Biochemist: The target is an Imm1 family immunity protein from Burkholderia, and the binder is a nanobody, numbered sequentially along its chain.

Target: MYADDFDGENEVATLDELIEFLGRKPAFNANNFTLTFEDDGFPQLNIFSKDEIAVVYYMDAGENFVSQGRSREVAVETFYENKLGGEVKLAKSCVVAKDEAIEAAKQFFSTRKRPDVLSWDEL

Starting nanobody: QVQLVESGGGLVQAGGSLRLSCAASGFTSNIFLIWWYRQAPGKEREWVAAIRISDGSTWYADSVKGRFTISRDNAKNTVYLQMNSLKPEDTAVYYCNVIIYPEVEPRPSYWGQGTQVTVSA

Predicted complex (target, then binder):
């Protein structure tokens, strides 16, 4: 698996390595993960992580999804594109717990398919 | 009012080049990803290239790698598809597709009307 974050590209060969990688918070108590298997970059799992929350995207060429969280509050959470900032405001309705995002990433690693441990909104 | 306007299509001989444009306007949320898709008559729509707006990361379908380049201008509201070494198999309607960050609620992606590319032998 190819794995990219605020500090660049890495290779992840095991679930233990994936879990360790997803624990990284290089800036703002945050990260922005991109997980892929192929050089063409899809299917792709993208994870905005901050503190103990995340927003997850699954993208596979015309089948694109964002995580569906529990909040019905009309508000945003701030995440970051890169280690220099690049603030991204995402709807609280998409926010999941970081542990749920990690479980989704583990399922993606094992199956190469959209994780079913999350609920999703189609894009 | 959200608008996507593709342009730059046309007729070109095999081995030629075209540059497609996708101009995006009226978006109140930040754009996350822009895709180029194509659809030939009687075939399923297929993706061609993608760019992530925040960091400029790009991805290409195997059929176009080394021939096509997706890029954006400094204004960040226009995306280009430079198509070199065109083949008759590249003949299709080319569409751009925009995914935004869901700042209020999740929204379906946005599609343009398409621009025709015809590559003659």
């Amino acid at each position: 698996m190819y794995a990219d974050d605020f500090d660049g590209e890495n290779e992840v060969a095991t679930l233990d390595e994936l879990i360790e990688f997803l624990g990284r918070k290089p800036a703002f108590n945050a990260n922005n993960f991109t997980l892929t298997f192929e050089d063409d970059g899809f299917p792709q799992l993208n994870i905005f992580s901050k503190d103990e929350i995340a927003v997850v995207y699954y993208m596979d060429a015309g089948e694109n999804f964002v995580s569906q969280g529990r909040s019905r509050e009309v508000a945003v959470e701030t995440f970051y594109e890169n280690k220099l900032g690049g603030e991204v405001k995402l709807a609280k309705s998409c926010v999941v717990a970081k542990d749920e995002a990690i479980e989704a990433a583990k399922q993606f690693f094992s199956t190469r398919k959209r994780p079913d441990v999350l609920s999703w909104d189609e894009l | 009012q959200v608008q996507l306007v593709e342009s730059g299509g046309g007729l070109v001989q095999a081995g030629g080049s075209l540059r497609l444009s996708c101009a995006a306007s009226g978006f109140t949320s930040n754009i996350f990803l822009i895709w180029w898709y194509r659809q030939a008559p009687g075939k399923e729509r297929e993706w061609v290239a993608a760019i992530r707006i925040s960091d400029g990361s790009t991805w290409y379908a195997d059929s176009v790698k080394g021939r096509f380049t997706i890029s954006r201008d400094n204004a960040k509201n226009t995306v280009y598809l430079q198509m070199n070494s065109l083949k008759p198999e590249d003949t299709a309607v080319y569409y751009c597709n925009v995914i935004i960050y869901p700042e209020v609620e999740p929204r379906p992606s946005y599609w343009g009307q398409g621009t025709q590319v015809t590559v003659s032998a």

How does the starting design sit?

Structural biologist: The structures, and the effect of every mutation, are computed predictions rather than measurements. The nanobody's Trp35, Trp47, Ala50 and Trp59 gather around Phe42 in a target loop. Phe32 of CDR1 lies against the target's strand residues Asn46, Tyr57 and Met59, and Arg52 of CDR2 hydrogen-bonds to target Thr34. In CDR3, Tyr101 meets the target's Phe48, Val88 and Leu90, while Pro102 pairs its backbone with that of target Ala91.

Biochemist: Does Trp35Met, in CDR1, show enhanced predicted affinity over the starting design?

Structural biologist: No, diminished. The tryptophan rests against target Phe42, whereas methionine loses that contact and only grazes target Asn64. A flexible chain is probably a poor substitute for a flat ring beside that phenylalanine. The starting design remains the running best.

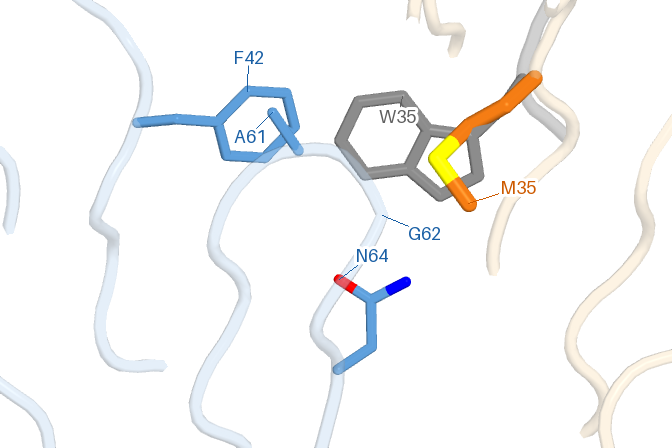
Trp35Met, with the old side chain gray, the new one orange, and target Phe42, Ala61, Gly62 and Asn64 blue. Dashes in these pictures mark polar contacts in a single prediction; only those that persist from model to model count as bonds in the text.

Biochemist: Might the CDR3 mutant Tyr101Phe + Pro106Arg be expected to bind more poorly?

Structural biologist: No; binding should be similar, so it isn't kept. Phe101 retains the hydrophobic contacts and still touches target Glu81, though without tyrosine's hydrogen bond to it. Arg106 gives up proline's contacts with target Val66, Cys94 and Asp121. Either the losses matter little or new contacts, such as binder Pro108 against target Leu123, offset them.

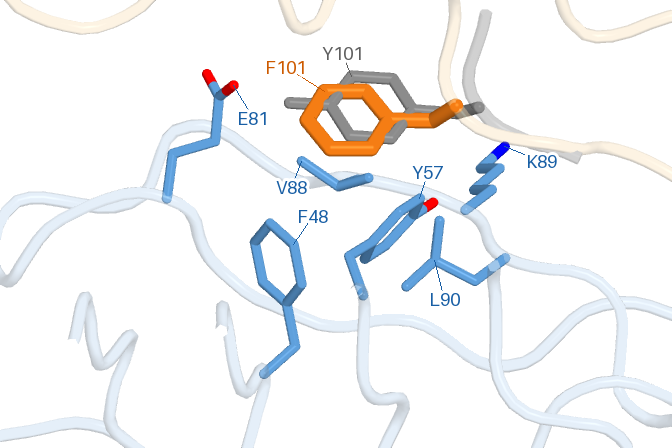
Tyr101Phe among target Phe48, Glu81, Val88 and Leu90.

Biochemist: Would Trp35Phe + Ser109Thr be predicted to bind less well than the running best?

Structural biologist: No, comparable binding is predicted, and neither is adopted. Unlike methionine, Phe35 stays against target Phe42, suggesting that an aromatic ring is what counts here. In CDR3, Thr109 settles against target Leu123 while Pro106 loses its contacts.

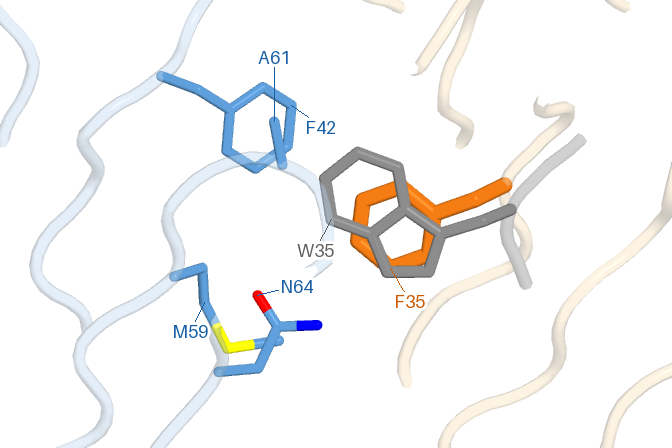
Trp35Phe beside target Phe42, Met59, Ala61 and Asn64.

Biochemist: Is Phe32Asn + Arg107Tyr predicted to be deleterious to binding?

Structural biologist: Yes, deleterious. The small, polar asparagine merely brushes target Tyr57, where phenylalanine also covers Asn46 and Met59. Tyr107 in CDR3 takes over the surface that binder Pro106 occupied and hydrogen-bonds to target Ser93. Losing the CDR1 ring may outweigh those gains, but the two effects can't be separated.

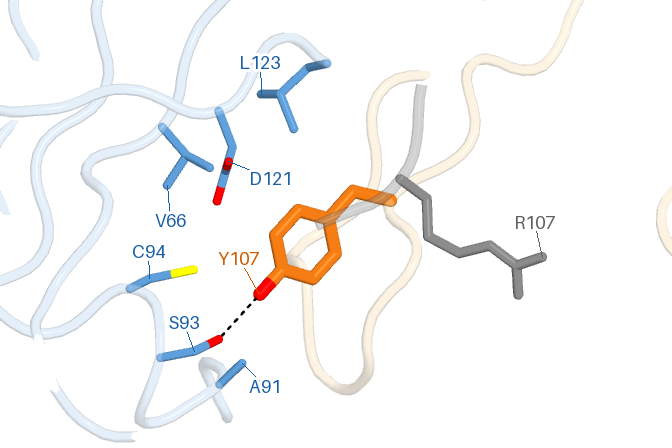
Arg107Tyr with target Val66, Ser93, Cys94, Asp121 and Leu123.

Biochemist: Does Tyr101Pro + Val104Leu show enhanced affinity in the prediction?

Structural biologist: No, greatly diminished. The mutant can't be placed reliably on the target, so there are no new contacts to read. Val104 has little contact to lose. Proline at 101 removes a well-seated ring and restricts the CDR3 backbone, making it the likelier cause.

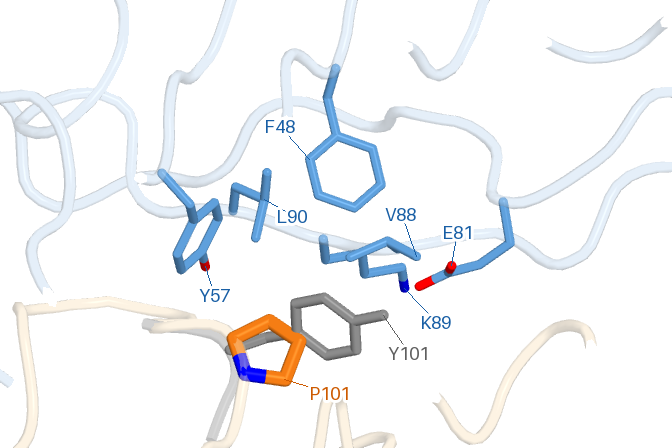
Tyr101Pro with target Phe48, Glu81, Val88 and Leu90.

Biochemist: Might Phe32Leu + Pro108Phe be expected to bind more poorly?

Structural biologist: Yes, poorer binding is expected. Leu32 keeps target Tyr57 but not Asn46 or Met59, so hydrophobicity alone may not replace the ring's breadth. Phe108 in CDR3 reaches target Val66 and Leu123, while the binder's Ile99 and Pro106 lose contacts. Either mutation could be responsible.

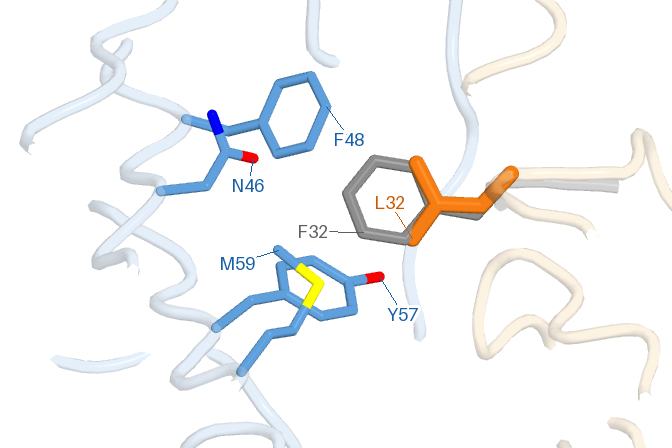
Phe32Leu beside target Asn46, Phe48, Tyr57 and Met59.

Biochemist: Would weaker binding be expected from Phe32Leu + Ala50Arg?

Structural biologist: Yes, far weaker binding is predicted, and no dependable arrangement of the complex emerges. Ala50 of CDR2 sits against target Phe42 among the binder's tryptophans. A long, charged arginine plausibly crowds that hydrophobic cluster, on top of any cost of removing the binder's Phe32.

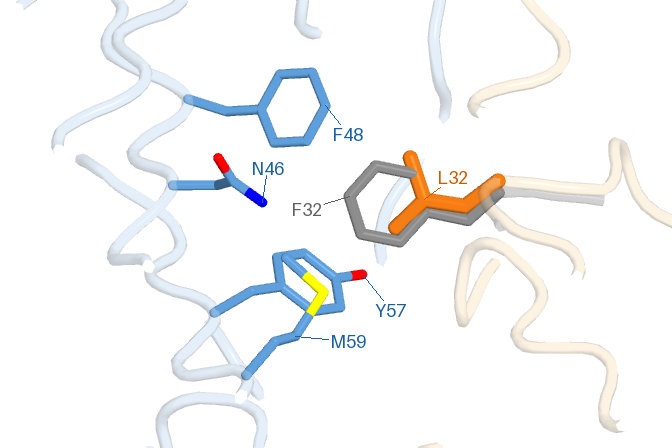
Phe32Leu with target Asn46, Phe48, Tyr57 and Met59.

Biochemist: Is Ser54Arg + Arg107Glu deleterious to modelled binding?

Structural biologist: No, it is neutral, and the running best stands. Arg54 in CDR2 keeps serine's contact with target Glu81 and adds a hydrogen bond to its backbone, but no salt bridge. Binder position 107 only skims target Leu123 with either charge.

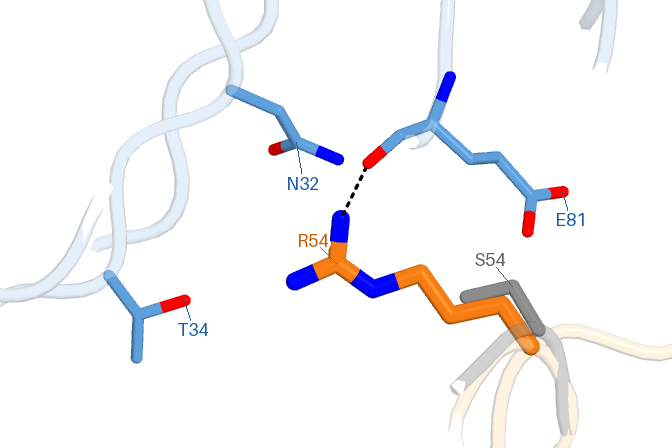
Ser54Arg near target Asn32, Thr34 and Glu81.

Biochemist: Does Glu103Arg show enhanced predicted affinity over the running best?

Structural biologist: No, diminished. This CDR3 glutamate lies along target Lys89, whereas arginine makes only glancing contact there and with target Ala75, Val76 and Ala91. Losing that fit, and putting a positive charge beside a lysine, probably both hurt.

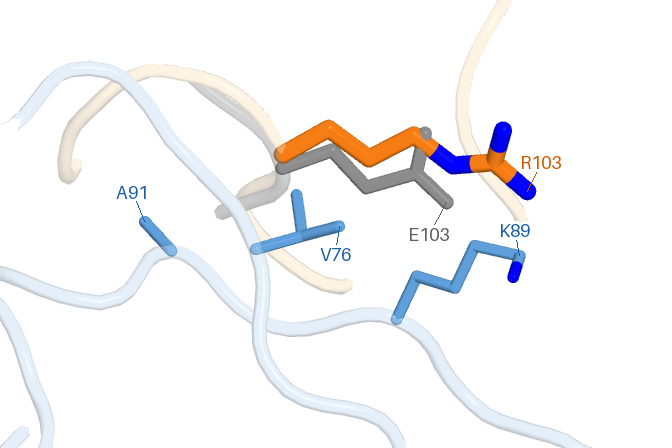
Glu103Arg beside target Val76, Lys89 and Ala91.

Biochemist: Might Val104Ala be expected to bind more poorly?

Structural biologist: No; binding should be similar, and valine stays. Both side chains just brush target Ala91 and Ser93, so trimming this CDR3 residue seems to remove little of use.

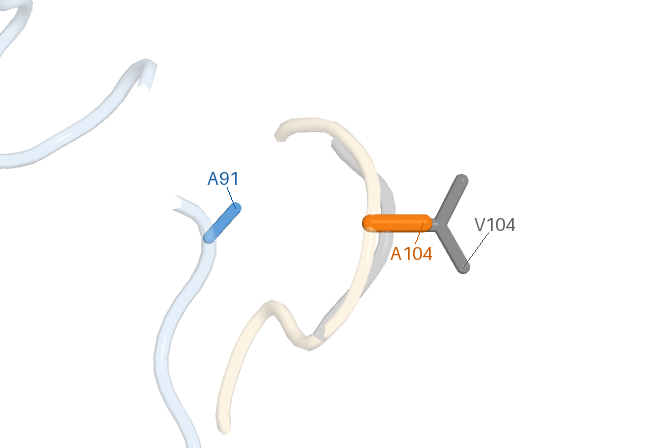
Val104Ala near target Ala91.

Biochemist: Would Tyr101Trp + Pro102Arg be predicted to bind less well?

Structural biologist: Yes, weaker binding is predicted. Trp101 holds the hydrophobic patch but lacks the hydrogen bond to target Glu81. Arg102 keeps the backbone pairing, bonds to target Tyr57 and forms a salt bridge with target Asp121, while binder Pro106 loses its contacts. Similar losses are tolerated in earlier mutants, so the contacts don't readily explain this; perhaps the added bulk strains CDR3.

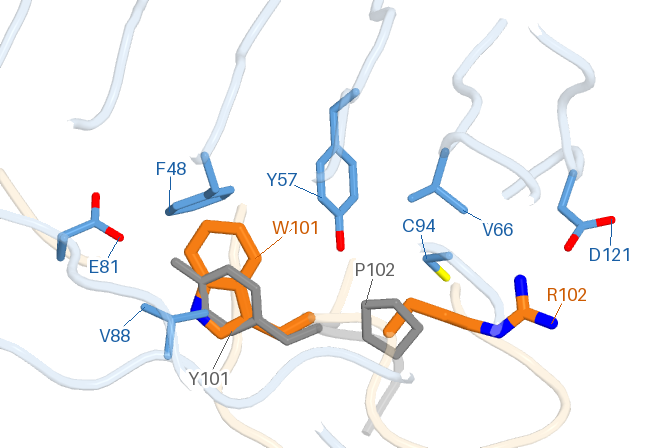
Tyr101Trp + Pro102Arg among target Phe48, Tyr57, Glu81, Cys94 and Asp121.

Biochemist: Is Ser54Lys + Ile99Leu predicted to be deleterious?

Structural biologist: No; it is predicted to be advantageous, and this mutant becomes the running best. Lys54 still touches target Glu81, and its longer reach adds hydrogen bonds to that residue's backbone and to target Asn32. In CDR3, Leu99 trades isoleucine's contact with the polar target Asn64 for the hydrophobic Leu123, though binder Pro102 leaves target Cys94. Both mutations look chemically sensible, and neither can take sole credit.

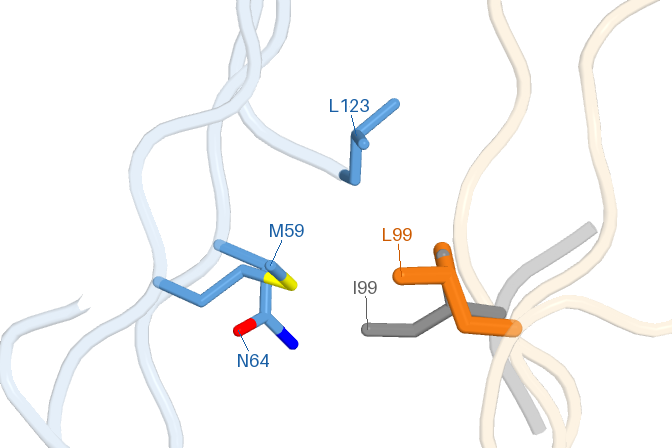
Ile99Leu with target Met59, Asn64 and Leu123.

Biochemist: On that background, does Pro102Ala show enhanced computed affinity?

Structural biologist: Yes, enhanced, and it is carried forward. Ala102 preserves the backbone pairing with target Ala91 and adds a hydrogen bond from its own backbone to target Tyr57. Alanine has the amide hydrogen that proline lacks, which may explain the gain, and it offers this without arginine's bulk. Next door, binder Glu103 also settles against target Lys89.

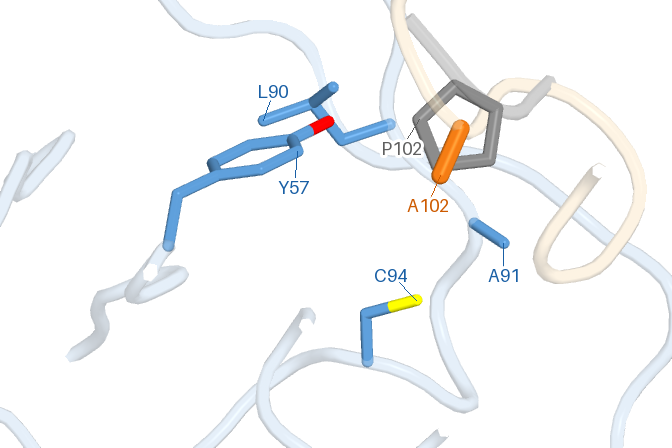
Pro102Ala beside target Tyr57, Leu90, Ala91 and Cys94.

Biochemist: Might Glu103Asp + Ser109Tyr be expected to bind more poorly?

Structural biologist: Yes, poorer binding is expected. Asp103 keeps the charge but loses glutamate's close contact with target Lys89 and its backbone hydrogen bond to target Ala91, hinting that length matters. Tyr109 finds no lasting partner, where serine grazes target Leu123, and binder Lys54 loses its bond to target Asn32.

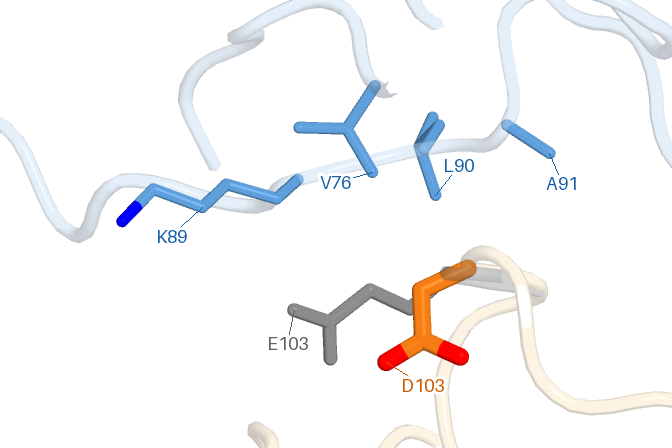
Glu103Asp near target Val76, Lys89, Leu90 and Ala91.

Biochemist: Would Ala50Gly + Glu103Asp be predicted to bind less well than the running best?

Structural biologist: Yes, much weaker binding is predicted. Asp103 again loosens from target Lys89 and Ala91, and Gly50 lacks the methyl group that touches target Phe42. The steeper drop suggests that this methyl matters, although the glycine isn't seen on its own.

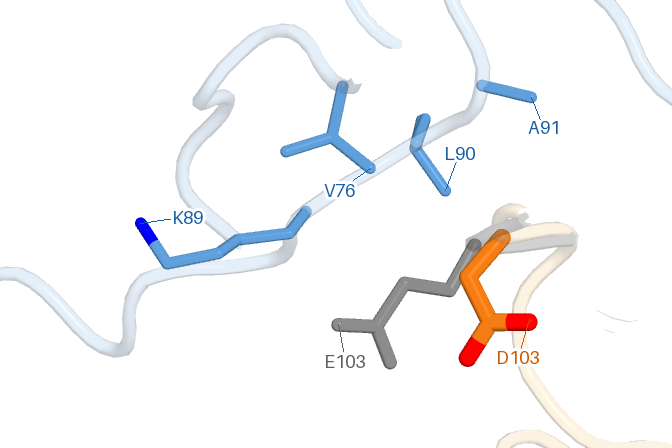
Glu103Asp with target Val76, Lys89, Leu90 and Ala91.

Biochemist: Is Arg52Pro + Arg107Ala deleterious to predicted binding?

Structural biologist: Yes, severely. In the running best, Arg52 forms a salt bridge with target Asp4 and a hydrogen bond with target Thr34. Proline makes neither and may distort CDR2, where Lys54 also changes partners. Ala107 skims target Leu123 just as arginine does, so suspicion falls mainly on the proline.

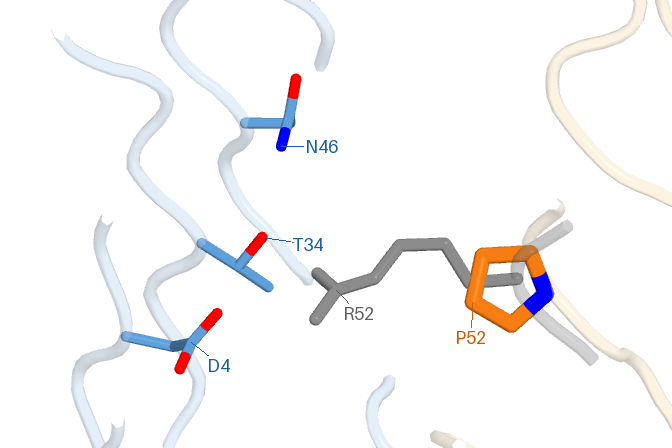
Arg52Pro beside target Asp4, Thr34 and Asn46.

Biochemist: Does Val104Leu show enhanced modelled affinity?

Structural biologist: No, comparable, so it isn't adopted. Leucine reaches target Val74 and Val76, where valine only grazes Ala91, yet the extra contact brings no evident benefit. That tolerance also points to the proline as the trouble in Tyr101Pro + Val104Leu.

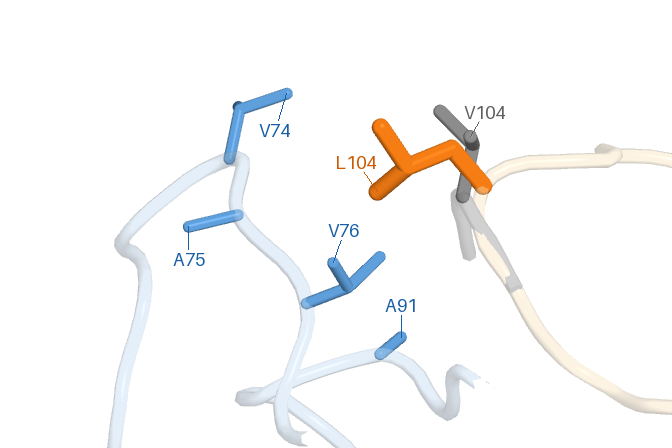
Val104Leu near target Val74, Ala75, Val76 and Ala91.

Biochemist: Might Asp55Ser + Arg107Glu be expected to bind more poorly?

Structural biologist: No; it is expected to bind better, and both mutations are kept. Asp55 in CDR2 has no stable partner, while serine lightly touches target Glu81. Binder Arg52 swaps its salt bridge from target Asp4 to Glu81 and bonds to target Asn32, which binder Lys54 leaves for the backbone of target Glu87. Removing a negative charge near Glu81 may permit this rearrangement. Glu107 stays at the margin by target Leu123, though its contribution can't be excluded.

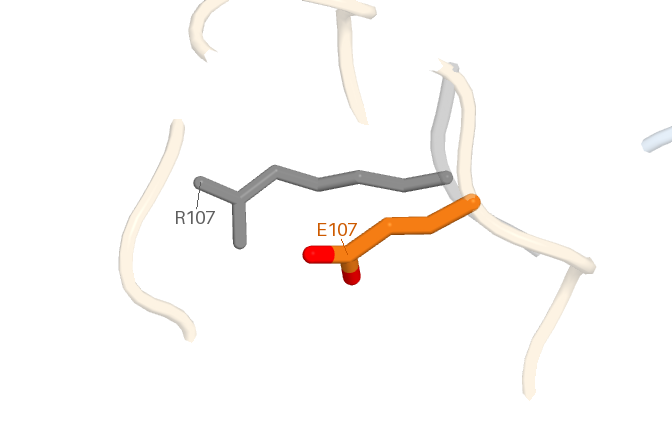
Arg107Glu, with no target residue close enough to be drawn.

Biochemist: Which design is best overall?

Structural biologist: The one carrying Ser54Lys + Asp55Ser + Ile99Leu + Pro102Ala + Arg107Glu. It is predicted to bind far better than the starting design, with a confidently modelled interface.

Final nanobody: QVQLVESGGGLVQAGGSLRLSCAASGFTSNIFLIWWYRQAPGKEREWVAAIRIKSGSTWYADSVKGRFTISRDNAKNTVYLQMNSLKPEDTAVYYCNVLIYAEVEPEPSYWGQGTQVTVSA

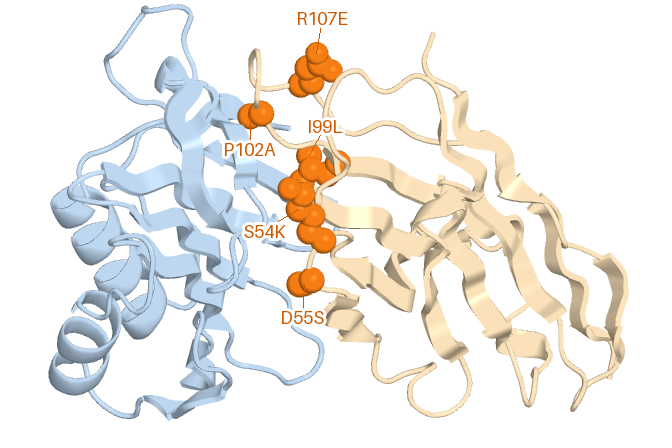
The whole final complex, with the target pale blue, the binder pale orange and the side chains that differ from the start as orange spheres.

Biochemist: So what does this target want from a binder?

Structural biologist: The predictions favor aromatic rings on its hydrophobic patches: binder Phe32 over target Tyr57 and Met59, tyrosine or phenylalanine at 101 against target Val88 and Leu90, and a ring at 35 joining Trp47, Trp59 and the small Ala50 around target Phe42. Near target Glu81 they favor a positive CDR2, with Arg52, Lys54 and a neutral residue at 55. In CDR3 they favor alanine at 102, its backbone free to bond with target Tyr57 and Ala91, and a full-length glutamate at 103 beside target Lys89; leucine at 99 may help too.

They disfavor proline at binder positions 52 or 101, losing the rings at 32 or 35, enlarging or shrinking Ala50, and shortening Glu103 or reversing its charge, though several of these lessons rest on paired mutations. Extra contacts from binder positions 104 and 107 to 109 bring no clear predicted gain.